# A nanobody against a Malvoideae kinase domain-containing protein

Target, a protein kinase domain-containing protein from Malvoideae, possibly a single domain of it: MGSKLSTNGDVYSYGIILLEMLTRKRPMNERFKEGLSLRNFVKTAFPDRVVEIIDPILLQESVRRGSAADIHLQCLNSIFEIGLICSTERPSERMNMSNVITKLCSIRDKLLRPTRLRRGI

Starting nanobody (VHH): QVKLQESGGGLVQPGESLTLSCAVSVRVSSIYVLGWYRQAPGKQREMVASILKEGITEYLDSVKGRFTVSRDNTKNTVKLQMNSLKPEDTAIYYCNALLRYRGIVRLYWGQGTQVTVSS

This is the structural model for those sequences.
Amino acid sequence: MGSKLSTNGDVYSYGIILLEMLTRKRPMNERFKEGLSLRNFVKTAFPDRVVEIIDPILLQESVRRGSAADIHLQCLNSIFEIGLICSTERPSERMNMSNVITKLCSIRDKLLRPTRLRRGI
Amino acid sequence: QVKLQESGGGLVQPGESLTLSCAVSVRVSSIYVLGWYRQAPGKQREMVASILKEGITEYLDSVKGRFTVSRDNTKNTVKLQMNSLKPEDTAIYYCNALLRYRGIVRLYWGQGTQVTVSS
């Protein structure tokens, strides 16, 4: 029996890593006790209060983007959403890893692609 | 309308001090980041100092120890104390704020105030 035993586990773990990276809070952080998880912490703030839980360094980086700050914040919000979907309790409701990679690449391209380039080509 | 208004710029001699101030024109529900940026002629705009809602600050390396950013949450203002000014600090100084107004989080910029340090 040679199966890929970790496919759904890989997606779940990746989701938690995304949420940890965005918030700089480990899943085993002391504040996550007695019914509070990193995922529930994020889910409660998503989508309109993520600026209150995001890593301050990422927030300052968004502000440094100037006119592109709104796009940068929207991209960060999309990464939060991917993390939440990947870490959903029911494995059948999770995104598969191929779709995760495709969506993250699209977000990266949006962050790197100037708005002027889209109009100027 | 949300507007940021800088004040306190001017012409000074090297080694002197200035205090810049920036006020938010309307009451807003939350201000997450307040910052000061500067742009010298022919150069790109650079971050000088920022302060988060929690009081965490960050500074450009070349101004550390000389400049201090502070905020007064009761008056929605940010100040930049600039000590030991040098000719290379000459620039237009802009404040900005990431804030929530009427449910929408946006980055706002002031129109700038000139700081000139004579050589």
């Amino acid at each position: 029996m040679g199966s890929k035993l970790s496919t759904n586990g890989d997606v779940y773990s990746y989701g938690i890593i995304l949420l940890e990276m965005l918030t700089r809070k480990r899943p085993m952080n002391e504040r996550f006790k007695e019914g509070l998880s990193l995922r529930n912490f994020v889910k409660t703030a998503f989508p309109d209060r993520v600026v209150e839980i995001i890593d301050p360094i990422l927030l300052q980086e968004s502000v440094r983007r100037g006119s592109a700050a709104d796009i940068h914040l929207q991209c960060l919000n999309s990464i939060f959403e991917i993390g939440l979907i990947c870490s959903t309790e029911r494995p059948s409701e999770r995104m598969n890893m191929s779709n995760v990679i495709t969506k993250l690449c699209s977000i990266r391209d949006k962050l790197l692609r100037p708005t002027r380039l889209r109009r100027g080509i | 309308q949300v507007k940021l208004q800088e004040s306190g710029g001017g012409l000074v001699q090297p080694g002197e001090s200035l205090t810049l101030s920036c006020a938010v024109s309307v009451r807003v529900s939350s201000i997450y980041v307040l910052g000061w940026y500067r742009q010298a002629p022919g150069k790109q705009r650079e971050m000088v100092a920022s302060i988060l809602k929690e009081g965490i600050t960050e500074y450009l390396d070349s101004v550390k120890g000389r400049f201090t950013v502070s905020r007064d949450n009761t008056k929605n203002t940010v100040k930049l104390q600039m000590n030991s000014l040098k000719p290379e600090d000459t620039a237009i100084y802009y404040c900005n704020a990431l804030l929530r107004y009427r449910g929408i989080v946006r980055l706002y910029w002031g129109q700038g105030t000139q700081v000139t340090v004579s050589s």

The site was mostly helical, combining the target's nonpolar Val51, Pro56, Leu59 and Val63 with polar Glu52, Gln60 and Arg64, plus loop residues Asp48 and Gly66. All three binder CDRs and part of the framework reached it. Numbering is sequential along each chain, not by an antibody scheme.

Every structure and binding outcome here was computed, and nothing was measured. Each step edited the best design so far, the baseline, and was compared with it.

## CDR3 and the Val51 patch

Step 1 made Arg106Tyr in CDR3, where the arginine had no lasting target contact. Predicted binding was weaker. The variant could not be placed reliably on the target, which the contacts did not explain.

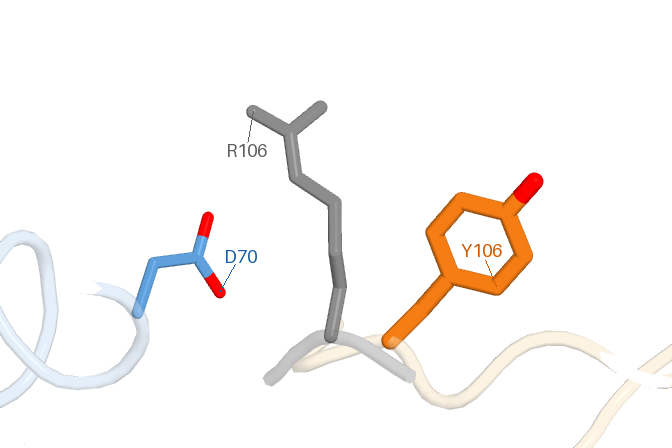
Arg106Tyr is shown near target Asp70, with the old side chain gray, the new one orange and target residues blue. In every panel, a dashed line is a polar contact in that particular model; some don't hold up in repeat predictions, and the text doesn't count them.

Step 2 made Tyr32Met/Val105Ala. Both binder residues had rested against target Val51, and CDR1's Tyr32 also packed against and hydrogen-bonded to Glu52. The pair was predicted to impair binding, and no dependable pose emerged. Methionine lacks the hydroxyl and alanine offers less nonpolar surface, so either could have loosened this patch.

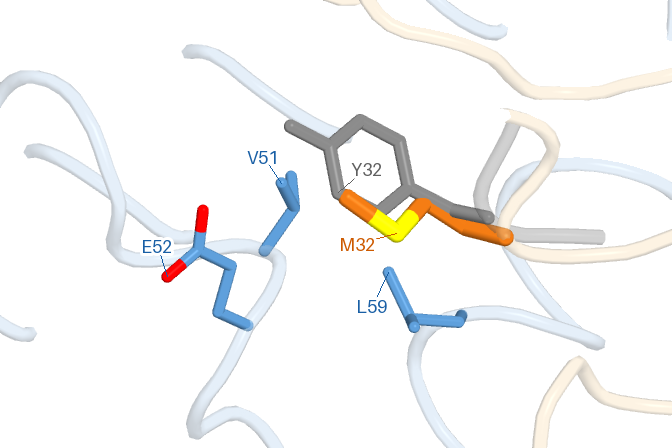
Tyr32Met is shown with target Val51, Glu52 and Leu59.

## Arg64 and CDR3

Step 3 made Glu58Asp/Arg100Tyr. In CDR2, Glu58 had formed a salt bridge with target Arg64, while CDR3's Arg100 hydrogen-bonded to the backbone of target Asp48. Predicted binding was stronger, and this became the baseline. Asp58 kept the bridge and added packing against Gln60, while Tyr100 met Val50, Val51 and Asn77, hydrogen-bonding to the last. The pose shifted, moving binder Leu52 from target Pro56 and Gln60 to Leu59. This step alone could not divide the credit.

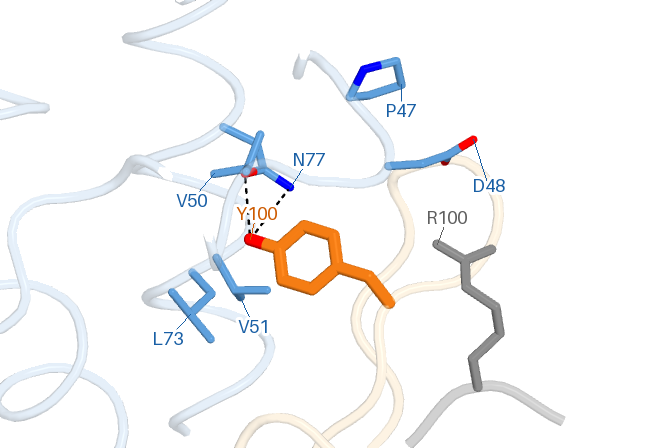
Arg100Tyr is shown with target Asp48, Val50, Val51 and Asn77, the old binder laid onto the new pose.

Step 4 tested the reversal Asp58Glu, at the residue touching target Gln60 and Arg64. It scored far below the baseline and had no trustworthy pose. The shorter acid therefore mattered, at least alongside Tyr100. With charge unchanged, aspartate's reach probably suited the spacing to Arg64 better.

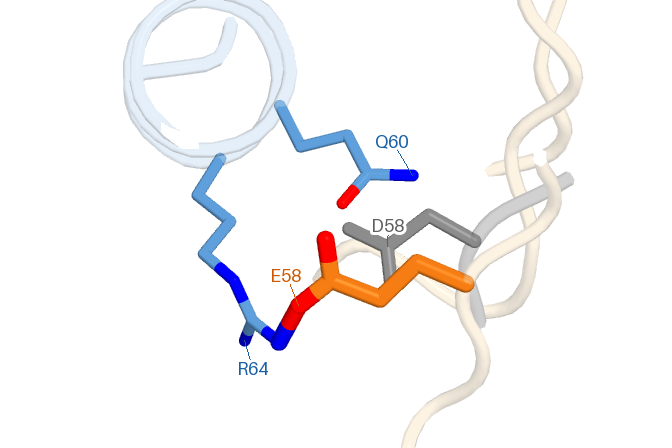
Asp58Glu is shown with target Gln60 and Arg64.

Step 5 made Ile104Arg at a CDR3 residue that only grazed target Gln74. The edit was predicted to be deleterious. Arg104 found no steady partner, and the pose moved, taking binder Tyr100 off target Val51 and Asn77 while Val105 regained Val51. The cost may have been indirect, through the loop's position.

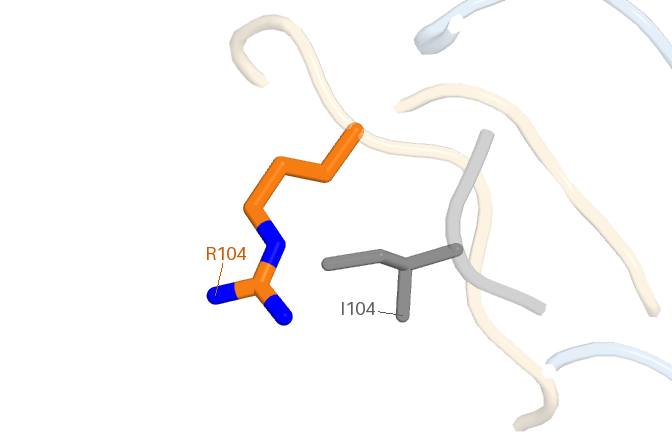
Ile104Arg is shown with the old binder laid onto the new pose and no target residue close enough to draw.

## CDR2 along Pro56 and Gln60

Step 6 made Leu52Thr, replacing a CDR2 side chain that lay against target Leu59. It was predicted to improve binding and was carried forward. Thr52 packed against Pro56 and Gln60 in a shifted pose, binder Val33 reached Gln60, and framework Tyr37 gained hydrogen bonds to the backbone of Arg64 and Gly66. The smaller residue plausibly let the binder settle against the helix, although Tyr100 lost its hold on target Val51 and Asn77.

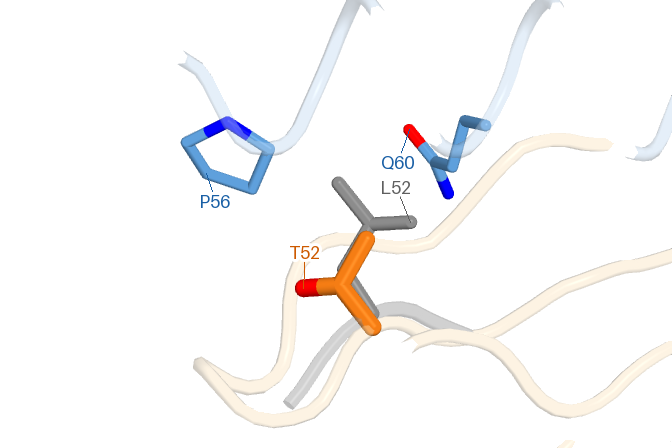
Leu52Thr is shown with target Pro56 and Gln60, the old binder laid onto the new pose.

Step 7 made Ile56Glu/Leu98Val. Binder Ile56 had covered target Pro56 and hydrogen-bonded through its backbone to Gln60, and Leu98 in CDR3 touched Leu59, Val63 and Leu73. Predicted binding was much weaker, with the pose left uncertain. Placing charge against proline and shortening a central hydrophobic residue were both plausible costs.

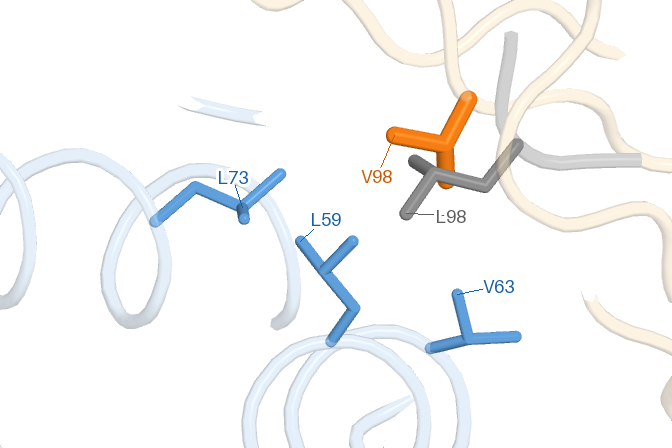
Leu98Val is shown with target Leu59, Val63 and Leu73.

Step 8 made Ser50Arg/Thr57Ser in CDR2. Ser50 had hydrogen-bonded to target Gln60, which Thr57 only brushed. The variant scored well below the baseline and could not be positioned with confidence. Arginine may have crowded Gln60 or been repelled by Arg64, though neither edit was tested alone.

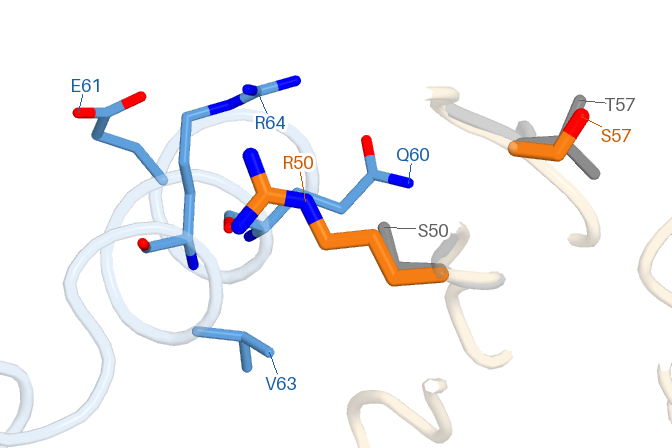
Ser50Arg/Thr57Ser is shown with target Gln60, Glu61, Val63 and Arg64, the variant laid onto the earlier pose.

## Val63, Arg64 and the adjoining helix

Step 9 made Tyr100Phe/Leu107Ile in CDR3. Tyr100 by then had no persistent contact, whereas Leu107 lay against target Val63, Gly66 and Ala69. Together the edits were predicted to impair binding severely, and no reliable pose remained. Isoleucine's earlier branch may have fitted that surface poorly, but the lost hydroxyl could also have mattered.

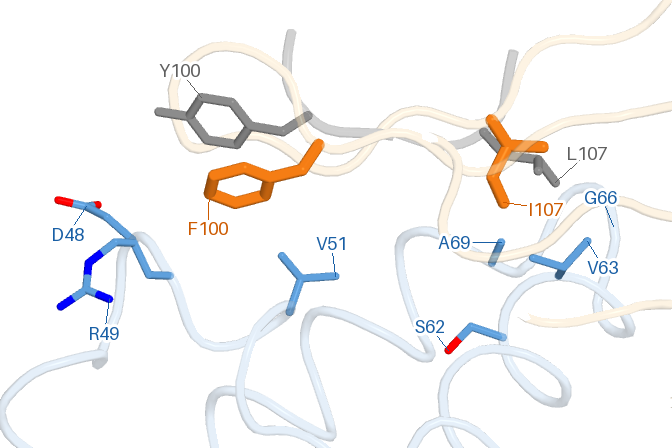
Tyr100Phe/Leu107Ile is shown with target Asp48, Val51, Val63, Gly66 and Ala69.

Step 10 made Thr57His/Asp58Arg, changing the binder's glancing contact with target Gln60 and its salt bridge to Arg64. Predicted binding fell sharply, leaving no credible placement. Facing Arg64 with another positive charge was the likeliest cause, although the histidine's share was unknown.

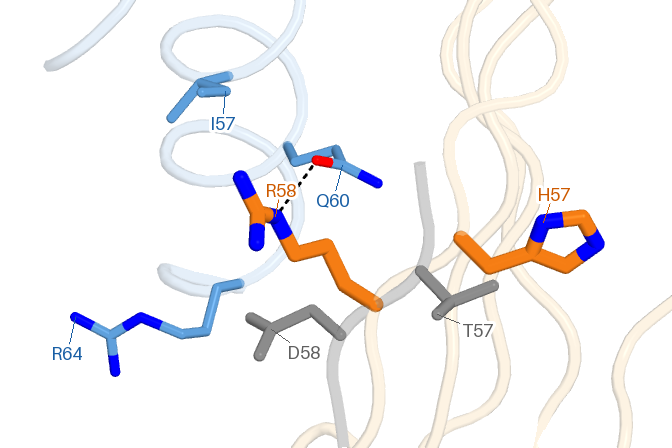
Thr57His/Asp58Arg is shown with target Ile57, Gln60 and Arg64.

Step 11 made Val33Leu/Leu107Tyr. CDR1's Val33 had nestled against target Leu59, Gln60 and Val63, and Leu107 against Val63, Gly66 and Ala69. The pair was predicted to be strongly deleterious, and the binder had no settled pose. Both edits added bulk around Val63, where there may have been little room.

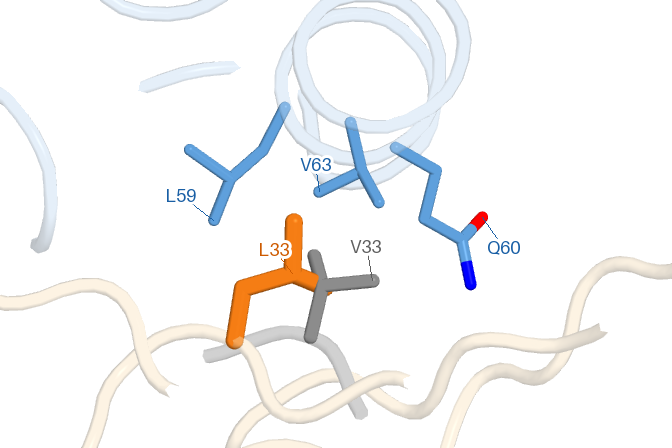
Val33Leu is shown with target Leu59, Gln60 and Val63.

Step 12 made Ile56Phe at the binder residue that packed against target Pro56 and offered its backbone to Gln60. It scored far below the baseline, without a convincing pose. Since phenylalanine is also nonpolar, shape probably mattered here as well as hydrophobicity.

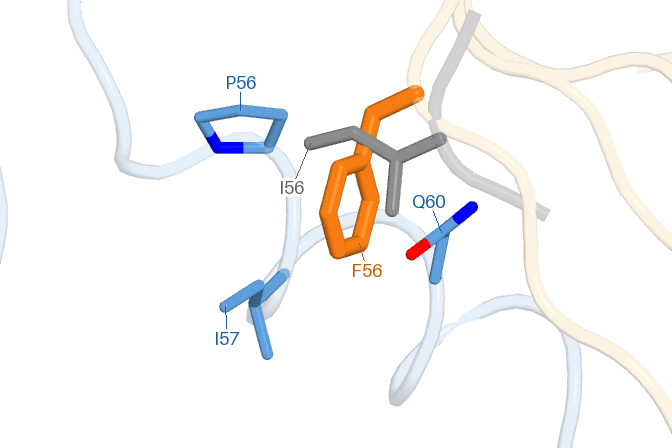
Ile56Phe is shown with target Pro56, Ile57 and Gln60.

## CDR3 and the periphery

Step 13 made Tyr100Arg, returning the starting residue to a position that lacked a steady contact. Predicted binding was stronger, and the edit entered the baseline. Arg100 again hydrogen-bonded to the backbone of target Asp48. Its long, flexible donor side chain apparently reached a partner that tyrosine could not in this pose. A position was thus worth revisiting after the binder had moved.

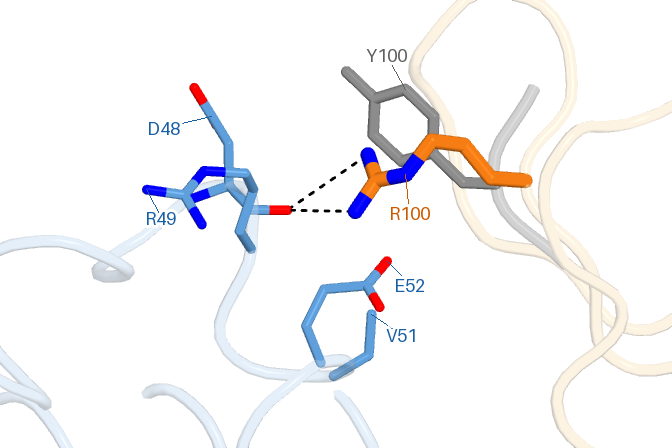
Tyr100Arg is shown with target Asp48, Arg49, Val51 and Glu52.

Step 14 made Leu99Ala/Leu107Ile. Leu99 had no regular target contact, while Leu107 touched Val63, Gly66 and Ala69. The edits were predicted to impair binding. Ala99 remained out of contact, and Ile107 kept Val63 and Ala69 but lost Gly66. Binder Tyr37 also lost its hydrogen bond to Gly66, and Met47 its packing against Arg64. As in step 9, isoleucine was a suspect, but it was never isolated.

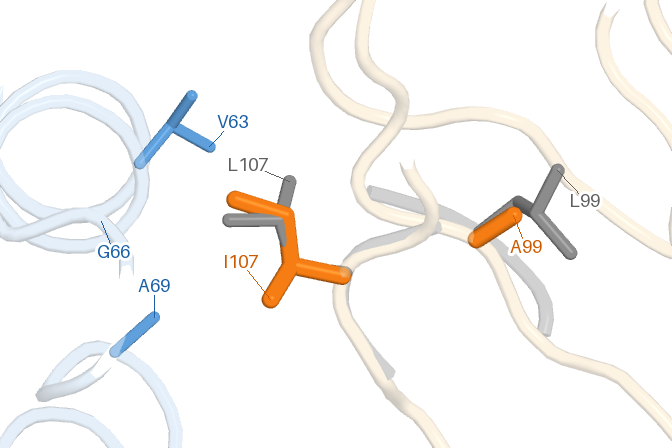
Leu99Ala/Leu107Ile is shown with target Val63, Gly66 and Ala69.

Step 15 made Tyr59Ile at a CDR2 residue that skimmed target Arg64. The edit was predicted to be neutral and was not kept. Ile59 made no lasting contact, suggesting that the tyrosine's touch had contributed little.

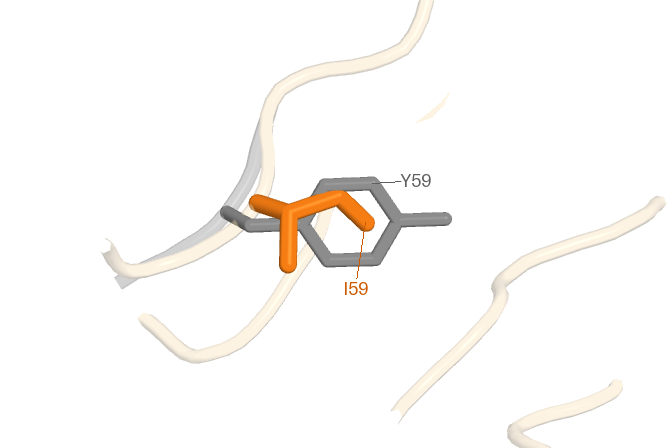
Tyr59Ile is shown with no target residue near enough to draw.

Step 16 made Leu34Met in CDR1, where leucine had no consistent target contact. Predicted binding was essentially unchanged, and the baseline stood. Methionine also stayed clear of the target, as might be expected of a conservative swap outside the interface.

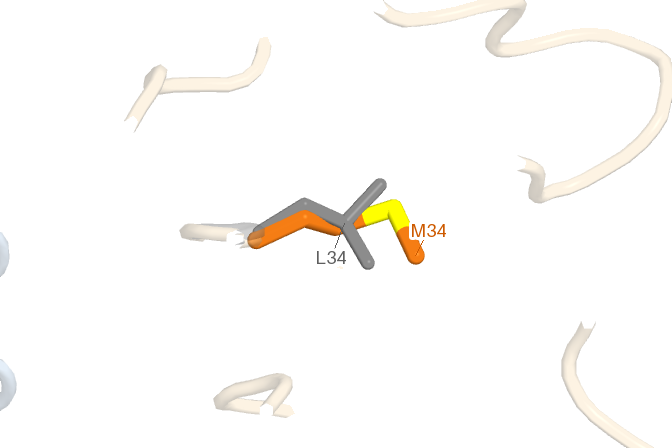
Leu34Met is shown with no target residue within drawing range.

## What the target wants from a binder

The best design came from step 13 and differed from the start only by Leu52Thr/Glu58Asp. Its predicted binding was much stronger than the starting nanobody's, with moderate confidence in the modelled interface.

Final sequence: QVKLQESGGGLVQPGESLTLSCAVSVRVSSIYVLGWYRQAPGKQREMVASITKEGITDYLDSVKGRFTVSRDNTKNTVKLQMNSLKPEDTAIYYCNALLRYRGIVRLYWGQGTQVTVSS

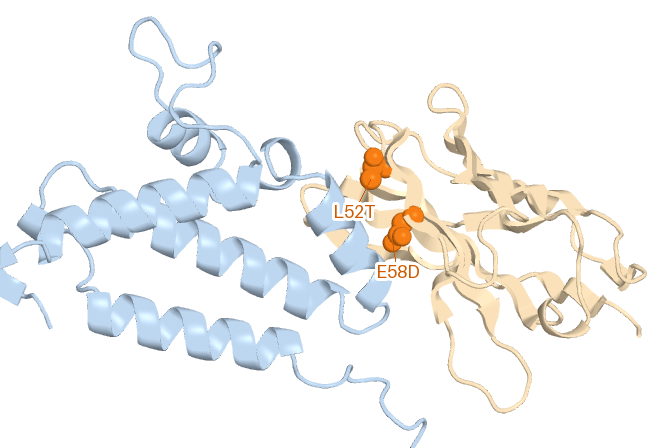
The final complex is shown with the target pale blue, the binder pale orange and side chains that differ from the start as orange spheres.

The predictions favored compact CDR2 residues along the target helix: Thr52 and Ile56 against Pro56, Ser50 hydrogen-bonding to Gln60, and the short acid Asp58 paired with Arg64. Aliphatic binder residues Val33, Leu98 and Leu107 covered the patch around target Val63, although the evidence for each came from paired edits.

At one edge, binder Tyr32 and Val105 covered target Val51, Tyr32 and Lys53 engaged Glu52, and Arg100 reached the Asp48 backbone. At the other, framework Tyr37, Met47 and Trp109, none of them edited, met the stretch from Val63 to Gly66.

The predictions argued against a longer acid at binder position 58, an aromatic ring at 56, and arginine at 104 or tyrosine at 106. Less directly, they disfavored positive charge facing target Arg64 and resizing or rebranching the side chains around Val63. Binder positions 34 and 59 tolerated the substitutions tried but offered no predicted gain.